Target, a type II toxin-antitoxin system RelE/ParE family toxin from Sphingomonas: MALIWTEGAIADLEHIRRYLGAIGRGAETRLAWAAIDTARRLDAYADHPAGCHDVALLRPFVLRVHGAGPTGFVLSVRQRGGAIR

Starting design, a 69-residue minibinder: GKEIIITLYLGTVTANLGGREQRVVVNQTIRTTDPKEAERQKKEIEKFAKDKDALKRWVEEAWKKVASQ

In silico complex, binder last:
């Protein structure tokens, strides 16, 4: 199985990495390990769900992935929305 | 049997995705229970990844399936 990280997803990761690095307390390192582990888990699955779906990365961040059979495109990294009024 | 999972970095290529050129990072995972099959696939994938034009075309073909869904 293949995983393709778009330019937008890489830019999102870099933005988040810089933000976490400014906070400190090992958050930047935890993001880096989480990204590696998540990529390995996604690449290890036989098939992606058809269409767009979110994959947990590191709370509260998720990957937005679009599956196309044995290939998945990581479109973005975003904070999981949970606004309740 | 225990699964062998190997994630390979195939490279960074510039691909046209829906009319926009962008640099993308390509990973590919081998998943098998046979160490000899894992090595065979690894060699085949590494040979394929040396041809950056082929890798670019493969990425662009995969994107067409995304766009059609």
């Amino acid at each position: 199985m293949a995983l393709i990280w778009t330019e937008g997803a890489i830019a999102d990761l870099e933005h988040i990495r810089r933000y976490l690095g400014a906070i400190g307390r090992g958050a930047e390192t935890r993001l880096a390990w989480a990204a590696i582990d998540t990529a390995r888990r996604l690449d290890a699955y036989a098939d992606h769900p058809a269409g767009c779906h979110d994959v947990a990365l590191l709370r509260p961040f998720v990957l937005r992935v679009h599956g196309a059979g044995p290939t998945g495109f990581v479109l973005s990294v975003r904070q999981r929305g949970g606004a309740i009024r | 049997g225990k699964e062998i999972i190997i994630t390979l970095y195939l490279g960074t290529v510039t691909a046209n995705l829906g009319g926009r050129e962008q640099r993308v990072v390509v990973n590919q995972t081998i998943r098998t229970t046979d160490p000899k099959e894992a090595e065979r696939q690894k060699k085949e994938i590494e040979k394929f990844a040396k041809d950056k034009d082929a890798l670019k075309r493969w990425v662009e073909e995969a994107w067409k399936k995304v766009a059609s869904q």

The site lay along the target's N-terminal strand. The binder's second strand paired with it through backbone hydrogen bonds from Arg23, Val25, Asn27 and Thr29 to target Glu7, Trp5, Leu3 and Met1, respectively. At one end of this pairing, binder Thr29 and Arg31 reached target Asp43 and Ala44, on a helix. The binder's second helix covered a largely hydrophobic face formed by target Ala2, Ile4, His66, Thr71, Phe73 and Leu75.

All structures and changes in binding described here were predicted, not measured. Each step edited the working design, meaning the best one so far. Residues belong to the binder unless marked as the target's.

Step 1 was Arg23Pro/Gln28Trp/Ala67Val, which according to the prediction made the binder better at holding the target. On the pairing strand, Pro23 kept the main-chain pairing with target Glu7 and rested against that residue, but lost a further backbone hydrogen bond to it, as might be expected of a residue with no amide hydrogen. Trp28 lay against target Ala2, as the glutamine had, with a broader nonpolar surface. On the second helix, Val67 reached target His66, where alanine had made no lasting contact. Added hydrophobic burial was a plausible reason for the gain, though this step could not assign it to any one edit. All three were carried forward.

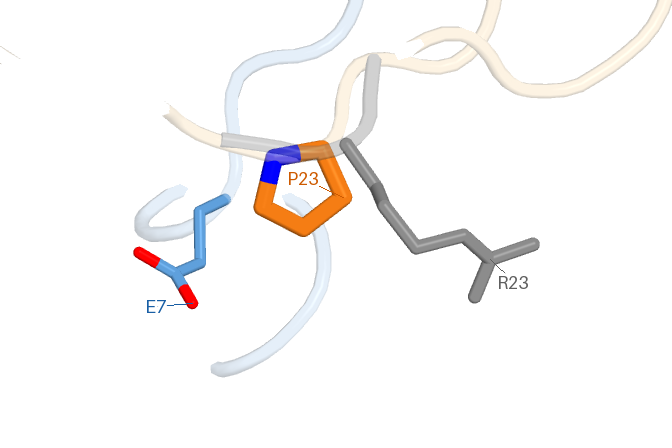
Arg23Pro beside target Glu7, with the old side chain in gray, the new one in orange and the target in blue. Only one of the repeated predictions is pictured each time, with dashes for its possible hydrogen bonds; the text goes by what most predictions agree on, which may be fewer bonds.

In step 2, Thr29Lys/Val66Leu was computed against the working design, and the outcome was strongly negative for binding. Lys29 stayed paired with target Met1 and added hydrogen bonds to the backbone of target Asp43 and Tyr45. Near the end of the second helix, Val66 had nestled among target His66, Gly67, Thr71 and Phe73. Leucine gained target Ala68 but lost the glycine and threonine. Either longer side chain may have fitted poorly, and both were dropped.

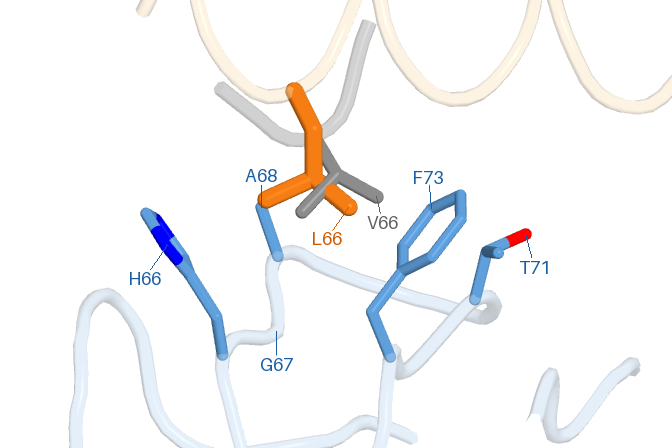
Val66Leu with target His66, Gly67, Ala68, Thr71 and Phe73.

Step 3 tried Ile5Val, a probable wash in the model. Ile5, on the first strand, had only grazed target Arg40 and Asp43, and the shorter valine made no persistent contact. Removing a carbon so far out on the rim apparently mattered little. The working design kept Ile5.

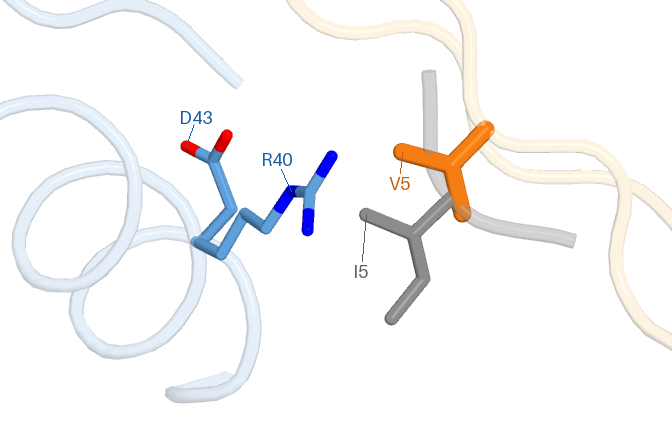
Ile5Val with target Arg40 and Asp43.

Step 4, Pro23Ser, was predicted to improve the binder's hold on the target. Serine kept the main-chain pairing with target Glu7 and recovered the additional backbone hydrogen bond to it. Farther along, Arg31 gained contact with target Met1 and lost a bond to the backbone of target Asp43. Serine has an amide hydrogen and adopts strand geometry more readily than proline, which may have explained the gain. Ser23 entered the working design.

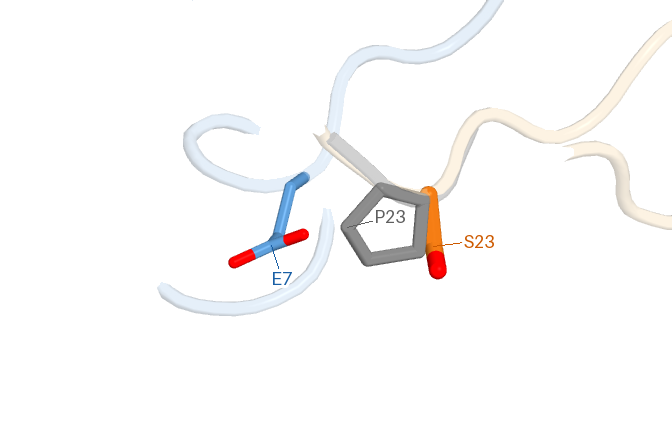
Pro23Ser next to target Glu7.

For step 5, Ser23Arg/Phe48Leu, the computed outcome was positive for binding. Arg23, the starting residue, remained paired with target Glu7 and leaned against it in place of serine's extra hydrogen bond. A positive charge could suit that acidic neighbor. Position 48, on the first helix, had no lasting target contact as either residue, so any effect there was presumably indirect. Asn27 also gained a hydrogen bond to target Asp43, while Gln22 let go of target Glu7. The two edits could not be separated, and both were kept.

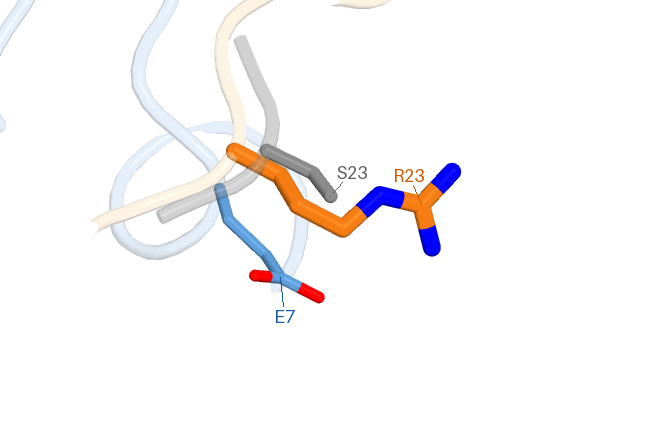
Ser23Arg next to target Glu7.

Step 6 modelled Ala62Ile as a probable impairment, and a large one. Ala62, on the second helix, had sat against target Phe73. Isoleucine touched target Thr71 as well, but Thr7 and Asn27 lost their contacts with target Asp43. A bulky, branched side chain may have left the helix too little room and shifted the binder. Ala62 stayed.

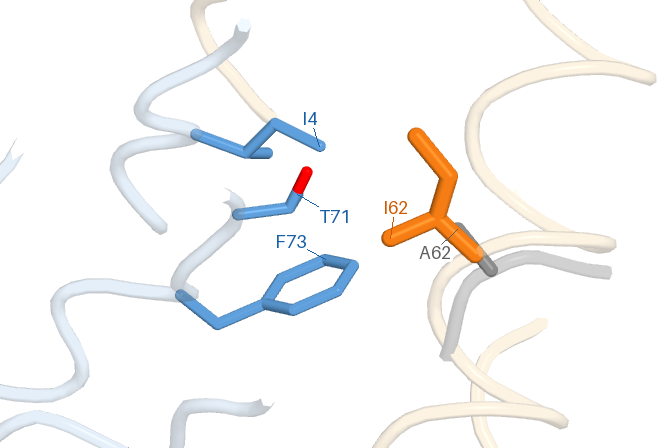
Ala62Ile with target Ile4, Thr71 and Phe73.

Step 7, Arg23Lys, made the binder much worse at holding the target, according to the prediction. Lysine kept the pairing with target Glu7 but exchanged arginine's close contact for a backbone hydrogen bond, and the links from Thr7 and Asn27 to target Asp43 disappeared. Positive charge alone was evidently not enough, and neither was the extra bond, which serine had also made. The broad guanidinium group may have mattered, so far as the contacts showed. Arg23 was retained.

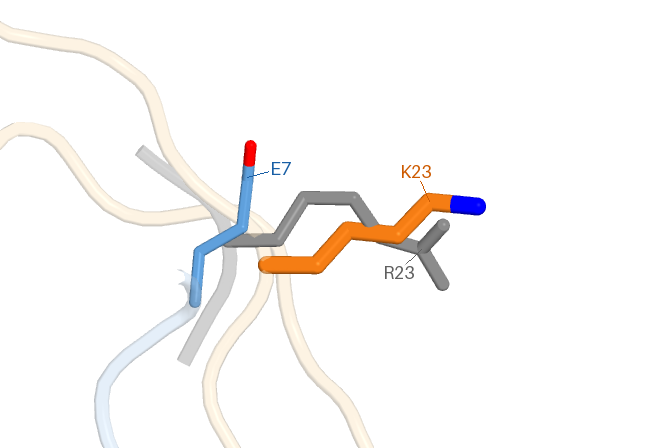
Arg23Lys beside target Glu7.

Step 8 compared Asn27Leu/Val66Thr with the working design, and the computed result was strongly negative. Leu27 stayed paired with target Leu3 and met target Trp5, but could not replace asparagine's hydrogen bond to target Asp43. Thr66 bonded through its backbone to target His66 and reached target Ala68, while losing target Thr71 and Phe73. Either the lost polar link or the hydroxyl placed in a nonpolar contact could have been responsible. Neither edit was kept.

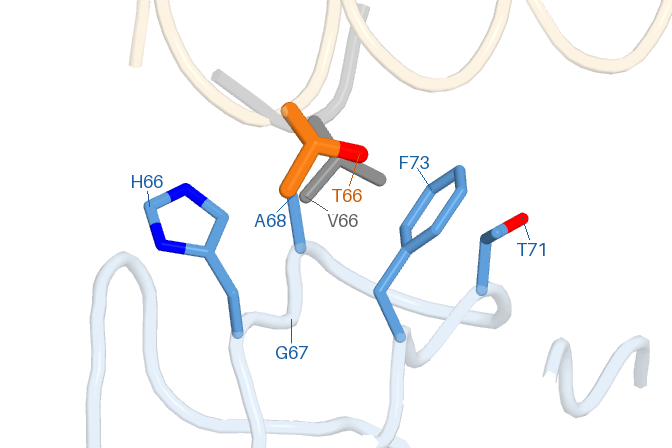
Val66Thr with target His66, Gly67, Ala68, Thr71 and Phe73.

Step 9, Gln22Asn/Asn27Phe, came out of the model as a probable severe impairment. Position 22 only brushed target Thr6 with either amide. Phe27 kept the pairing with target Leu3 and settled against target Trp5, giving up the bond to target Asp43. The contacts made position 27 the likelier cause, without isolating it. The working design was unchanged.

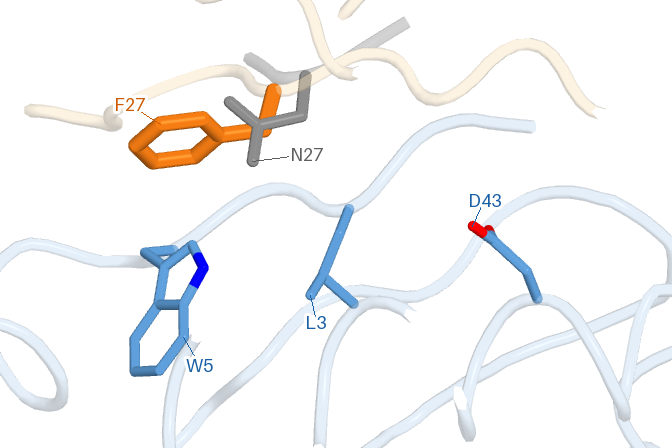
Asn27Phe with target Leu3, Trp5 and Asp43.

In step 10, Thr7Ser was predicted to weaken the binder's hold greatly. Thr7, on the first strand, had rested against target Asp43, whereas serine made no lasting contact. The bond from Asn27 to that aspartate went too. Threonine's methyl group may have both filled this space and supported the strand, since beta-branched residues favor sheets. Thr7 remained.

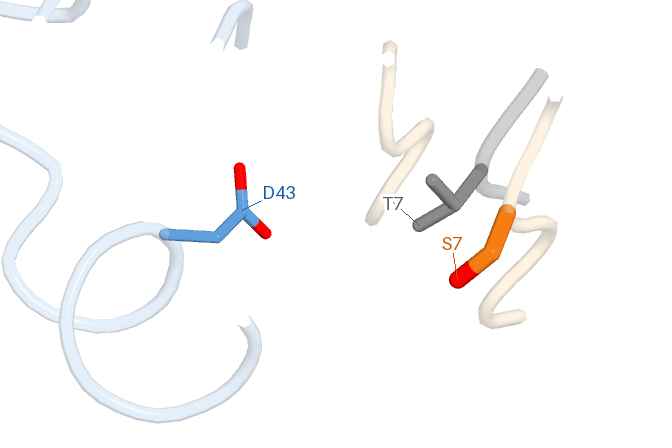
Thr7Ser near target Asp43.

Step 11 computed Val67Leu against the working design, with a strongly negative outcome for binding. Valine had lain against target His66, but leucine, despite its extra length, only skimmed it. Thr29 also lost contact with target Met1 and Ala44. Shape seemed to count for more than hydrophobic bulk at this end of the helix, and Val67 stayed.

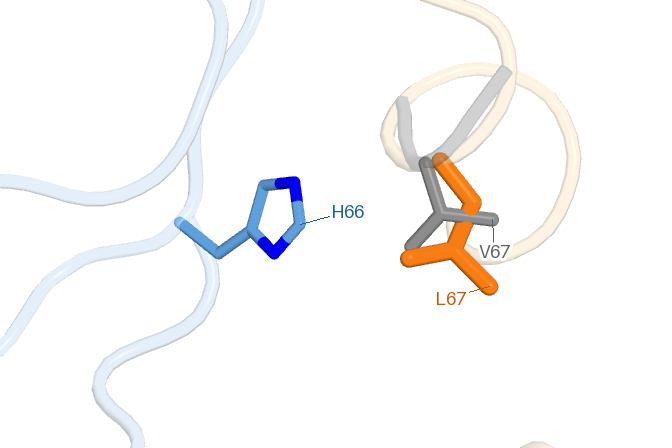
Val67Leu beside target His66.

Step 12 tried Trp63Leu/Val67Tyr, a probable major impairment by the prediction. Trp63 had covered target Phe73 and Leu75, and Val67 had met target His66. The edited binder could not be placed reliably on the target, so there were no new contacts to explain the result. Both edits were discarded.

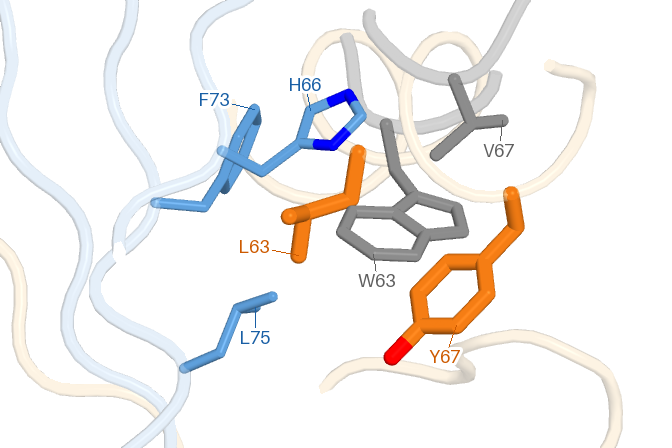
Trp63Leu/Val67Tyr with target His66, Phe73 and Leu75.

Step 13 was Trp28Gln, and the prediction had the binder holding the target far less well. Both side chains touched target Ala2, but with glutamine, Thr7 lost target Asp43 and Val24 lost target Thr6. This reversal isolated one edit from step 1 and showed that Trp28 mattered in the working design. The indole may have buried the small alanine more fully or braced the binder's own fold, although the local contacts did not settle this. Trp28 was kept.

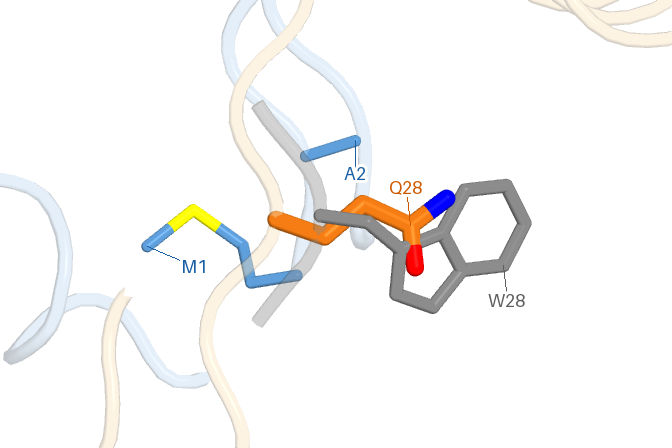
Trp28Gln with target Met1 and Ala2.

For step 14, Trp58Ile, the computed effect on binding was strongly negative. Trp58 had reached from the second helix to target Ala2, and isoleucine made no sustained contact. Arg23 also lost its main-chain pairing with target Glu7, although other hydrogen bonds formed there. Together with step 13, this suggested that large rings suited the space around the target's alanine. The edit was dropped.

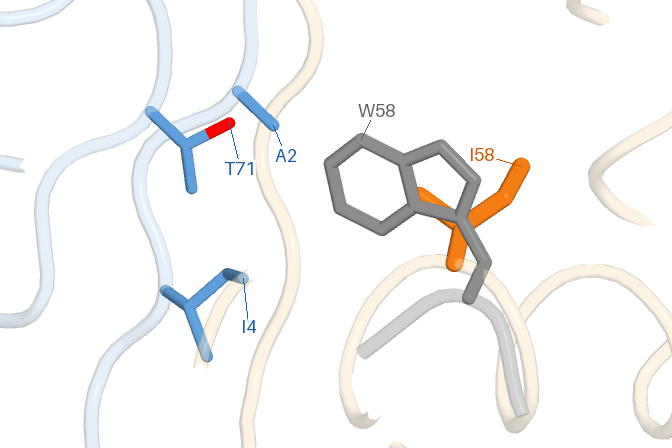
Trp58Ile with target Ala2, Ile4 and Thr71.

Step 15 modelled Asn27Tyr/Arg31Glu/Trp63Tyr as a probable large impairment. Tyr27 traded the bond to target Asp43 for contact with target Trp5. Arg31 had touched target Met1 and bonded to the backbone of target Ala44, whereas Glu31 hardly reached target Asp43 and Ala44, perhaps repelled by the aspartate. Tyr63 held target Phe73 but lost target Leu75. Each edit removed something, so none could be singled out, and none was carried forward.

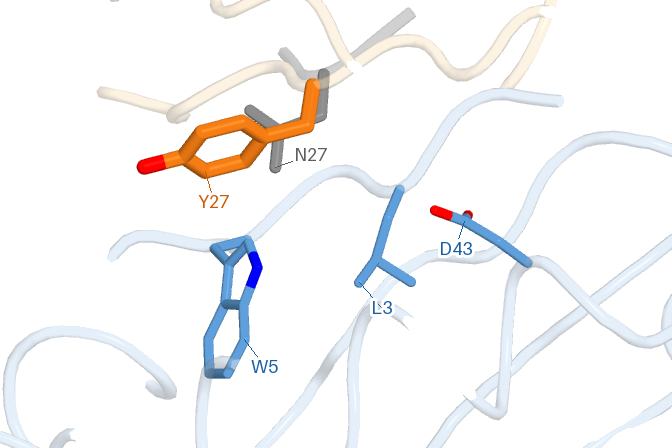
Asn27Tyr with target Leu3, Trp5 and Asp43.

Step 16, Val25Asp/Asn27Val/Ala62Phe, left the binder with a much poorer predicted hold. The strand pairing survived at both edited positions. However, Asp25 put a charge against hydrophobic target Ile10, where valine had been, and Val27 offered no side-chain bond to target Asp43. Phe62 added contact with target Thr71, as isoleucine had, and may likewise have crowded the helix. Any of these could have contributed, and the working design stood.

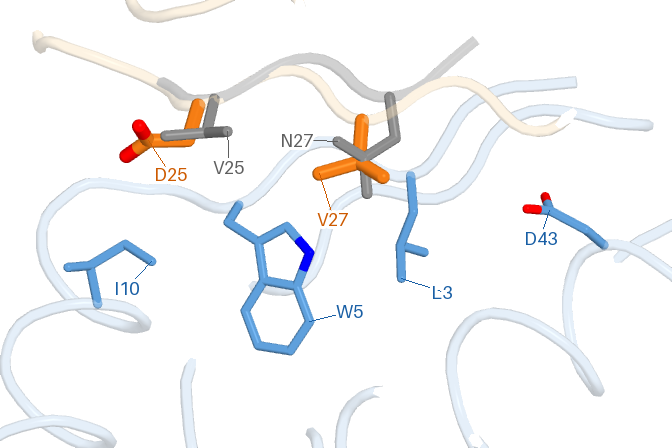
Val25Asp/Asn27Val with target Leu3, Trp5, Ile10 and Asp43.

Step 17 set Leu17Ile/Arg31Glu/Val66Thr against the working design, and the computed outcome was strongly negative. Position 17, on the first strand, touched target Phe73 as either residue. Glu31 again lost arginine's contact with target Met1 and its bond to target Ala44. Thr66 kept target Phe73 this time but still lost target Thr71. Neither Glu31 nor Thr66 had been tried alone, so their separate costs remained unknown. All three edits were set aside.

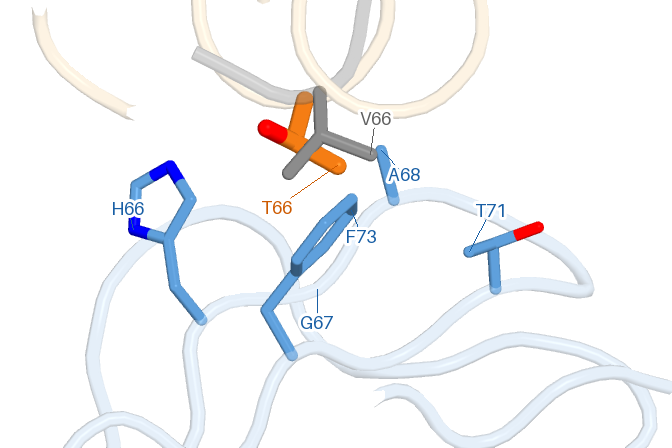
Val66Thr among target His66, Gly67, Ala68, Thr71 and Phe73.

Step 18 tried Thr7Tyr, a probable impairment in the model. Tyrosine lay against target Arg40 instead of target Asp43, and Asn27 lost its bond to the aspartate. The predicted cost was smaller than with serine, perhaps because the ring found a substitute contact. With both a smaller and a larger side chain faring worse, threonine seemed the closest fit of the three and was retained.

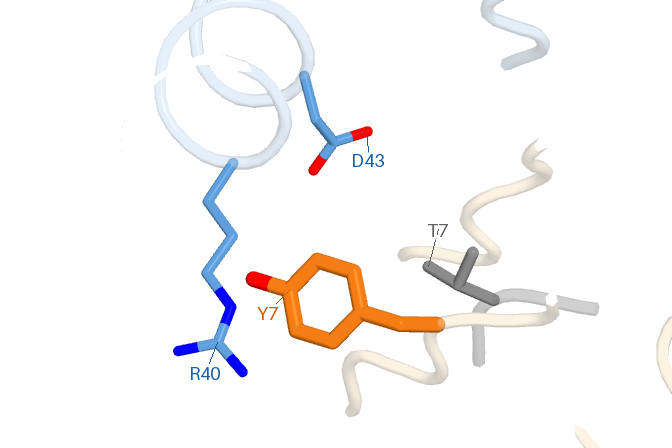
Thr7Tyr with target Arg40 and Asp43.

The best design overall was the one reached in step 5: GKEIIITLYLGTVTANLGGREQRVVVNWTIRTTDPKEAERQKKEIEKLAKDKDALKRWVEEAWKKVVSQ

It differed from the start by Gln28Trp/Phe48Leu/Ala67Val, position 23 having returned to arginine. Its predicted binding was far better than that of the starting design, and its interface was modelled with confidence.

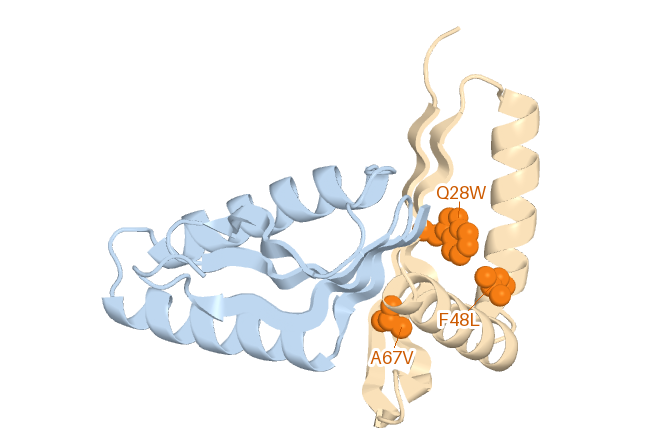
The whole final complex, with the target in pale blue, the binder in pale orange and the side chains that differ from the start as orange spheres.

The predictions favored a binder that paired a strand with the target's N-terminal strand through positions 23, 25, 27 and 29. Along it, they preferred arginine to lysine at 23, beside target Glu7, and the best design kept valines at 24 to 26 against target Ile4 and Ile10. Around target Asp43 and Ala44, they favored Thr7 and the hydrogen-bonding side chains of Asn27, Thr29 and Arg31. On the hydrophobic face, they favored large rings in some places, with Trp28 and Trp58 at target Ala2 and Trp63 over target Phe73 and Leu75. In others they favored compact nonpolar residues, with Ala62 against target Phe73 and Val66 and Val67 by target His66.

The clearest changes to avoid, each predicted from a single edit, were lysine or proline at 23, serine or tyrosine at 7, smaller replacements for Trp28 or Trp58, and more bulk than alanine at 62 or valine at 67. The predictions also went against hydrophobic or aromatic residues at 27, acids at 25 or 31, lysine at 29, smaller residues at 63, and leucine or threonine at 66, though these were seen only in combination with other edits.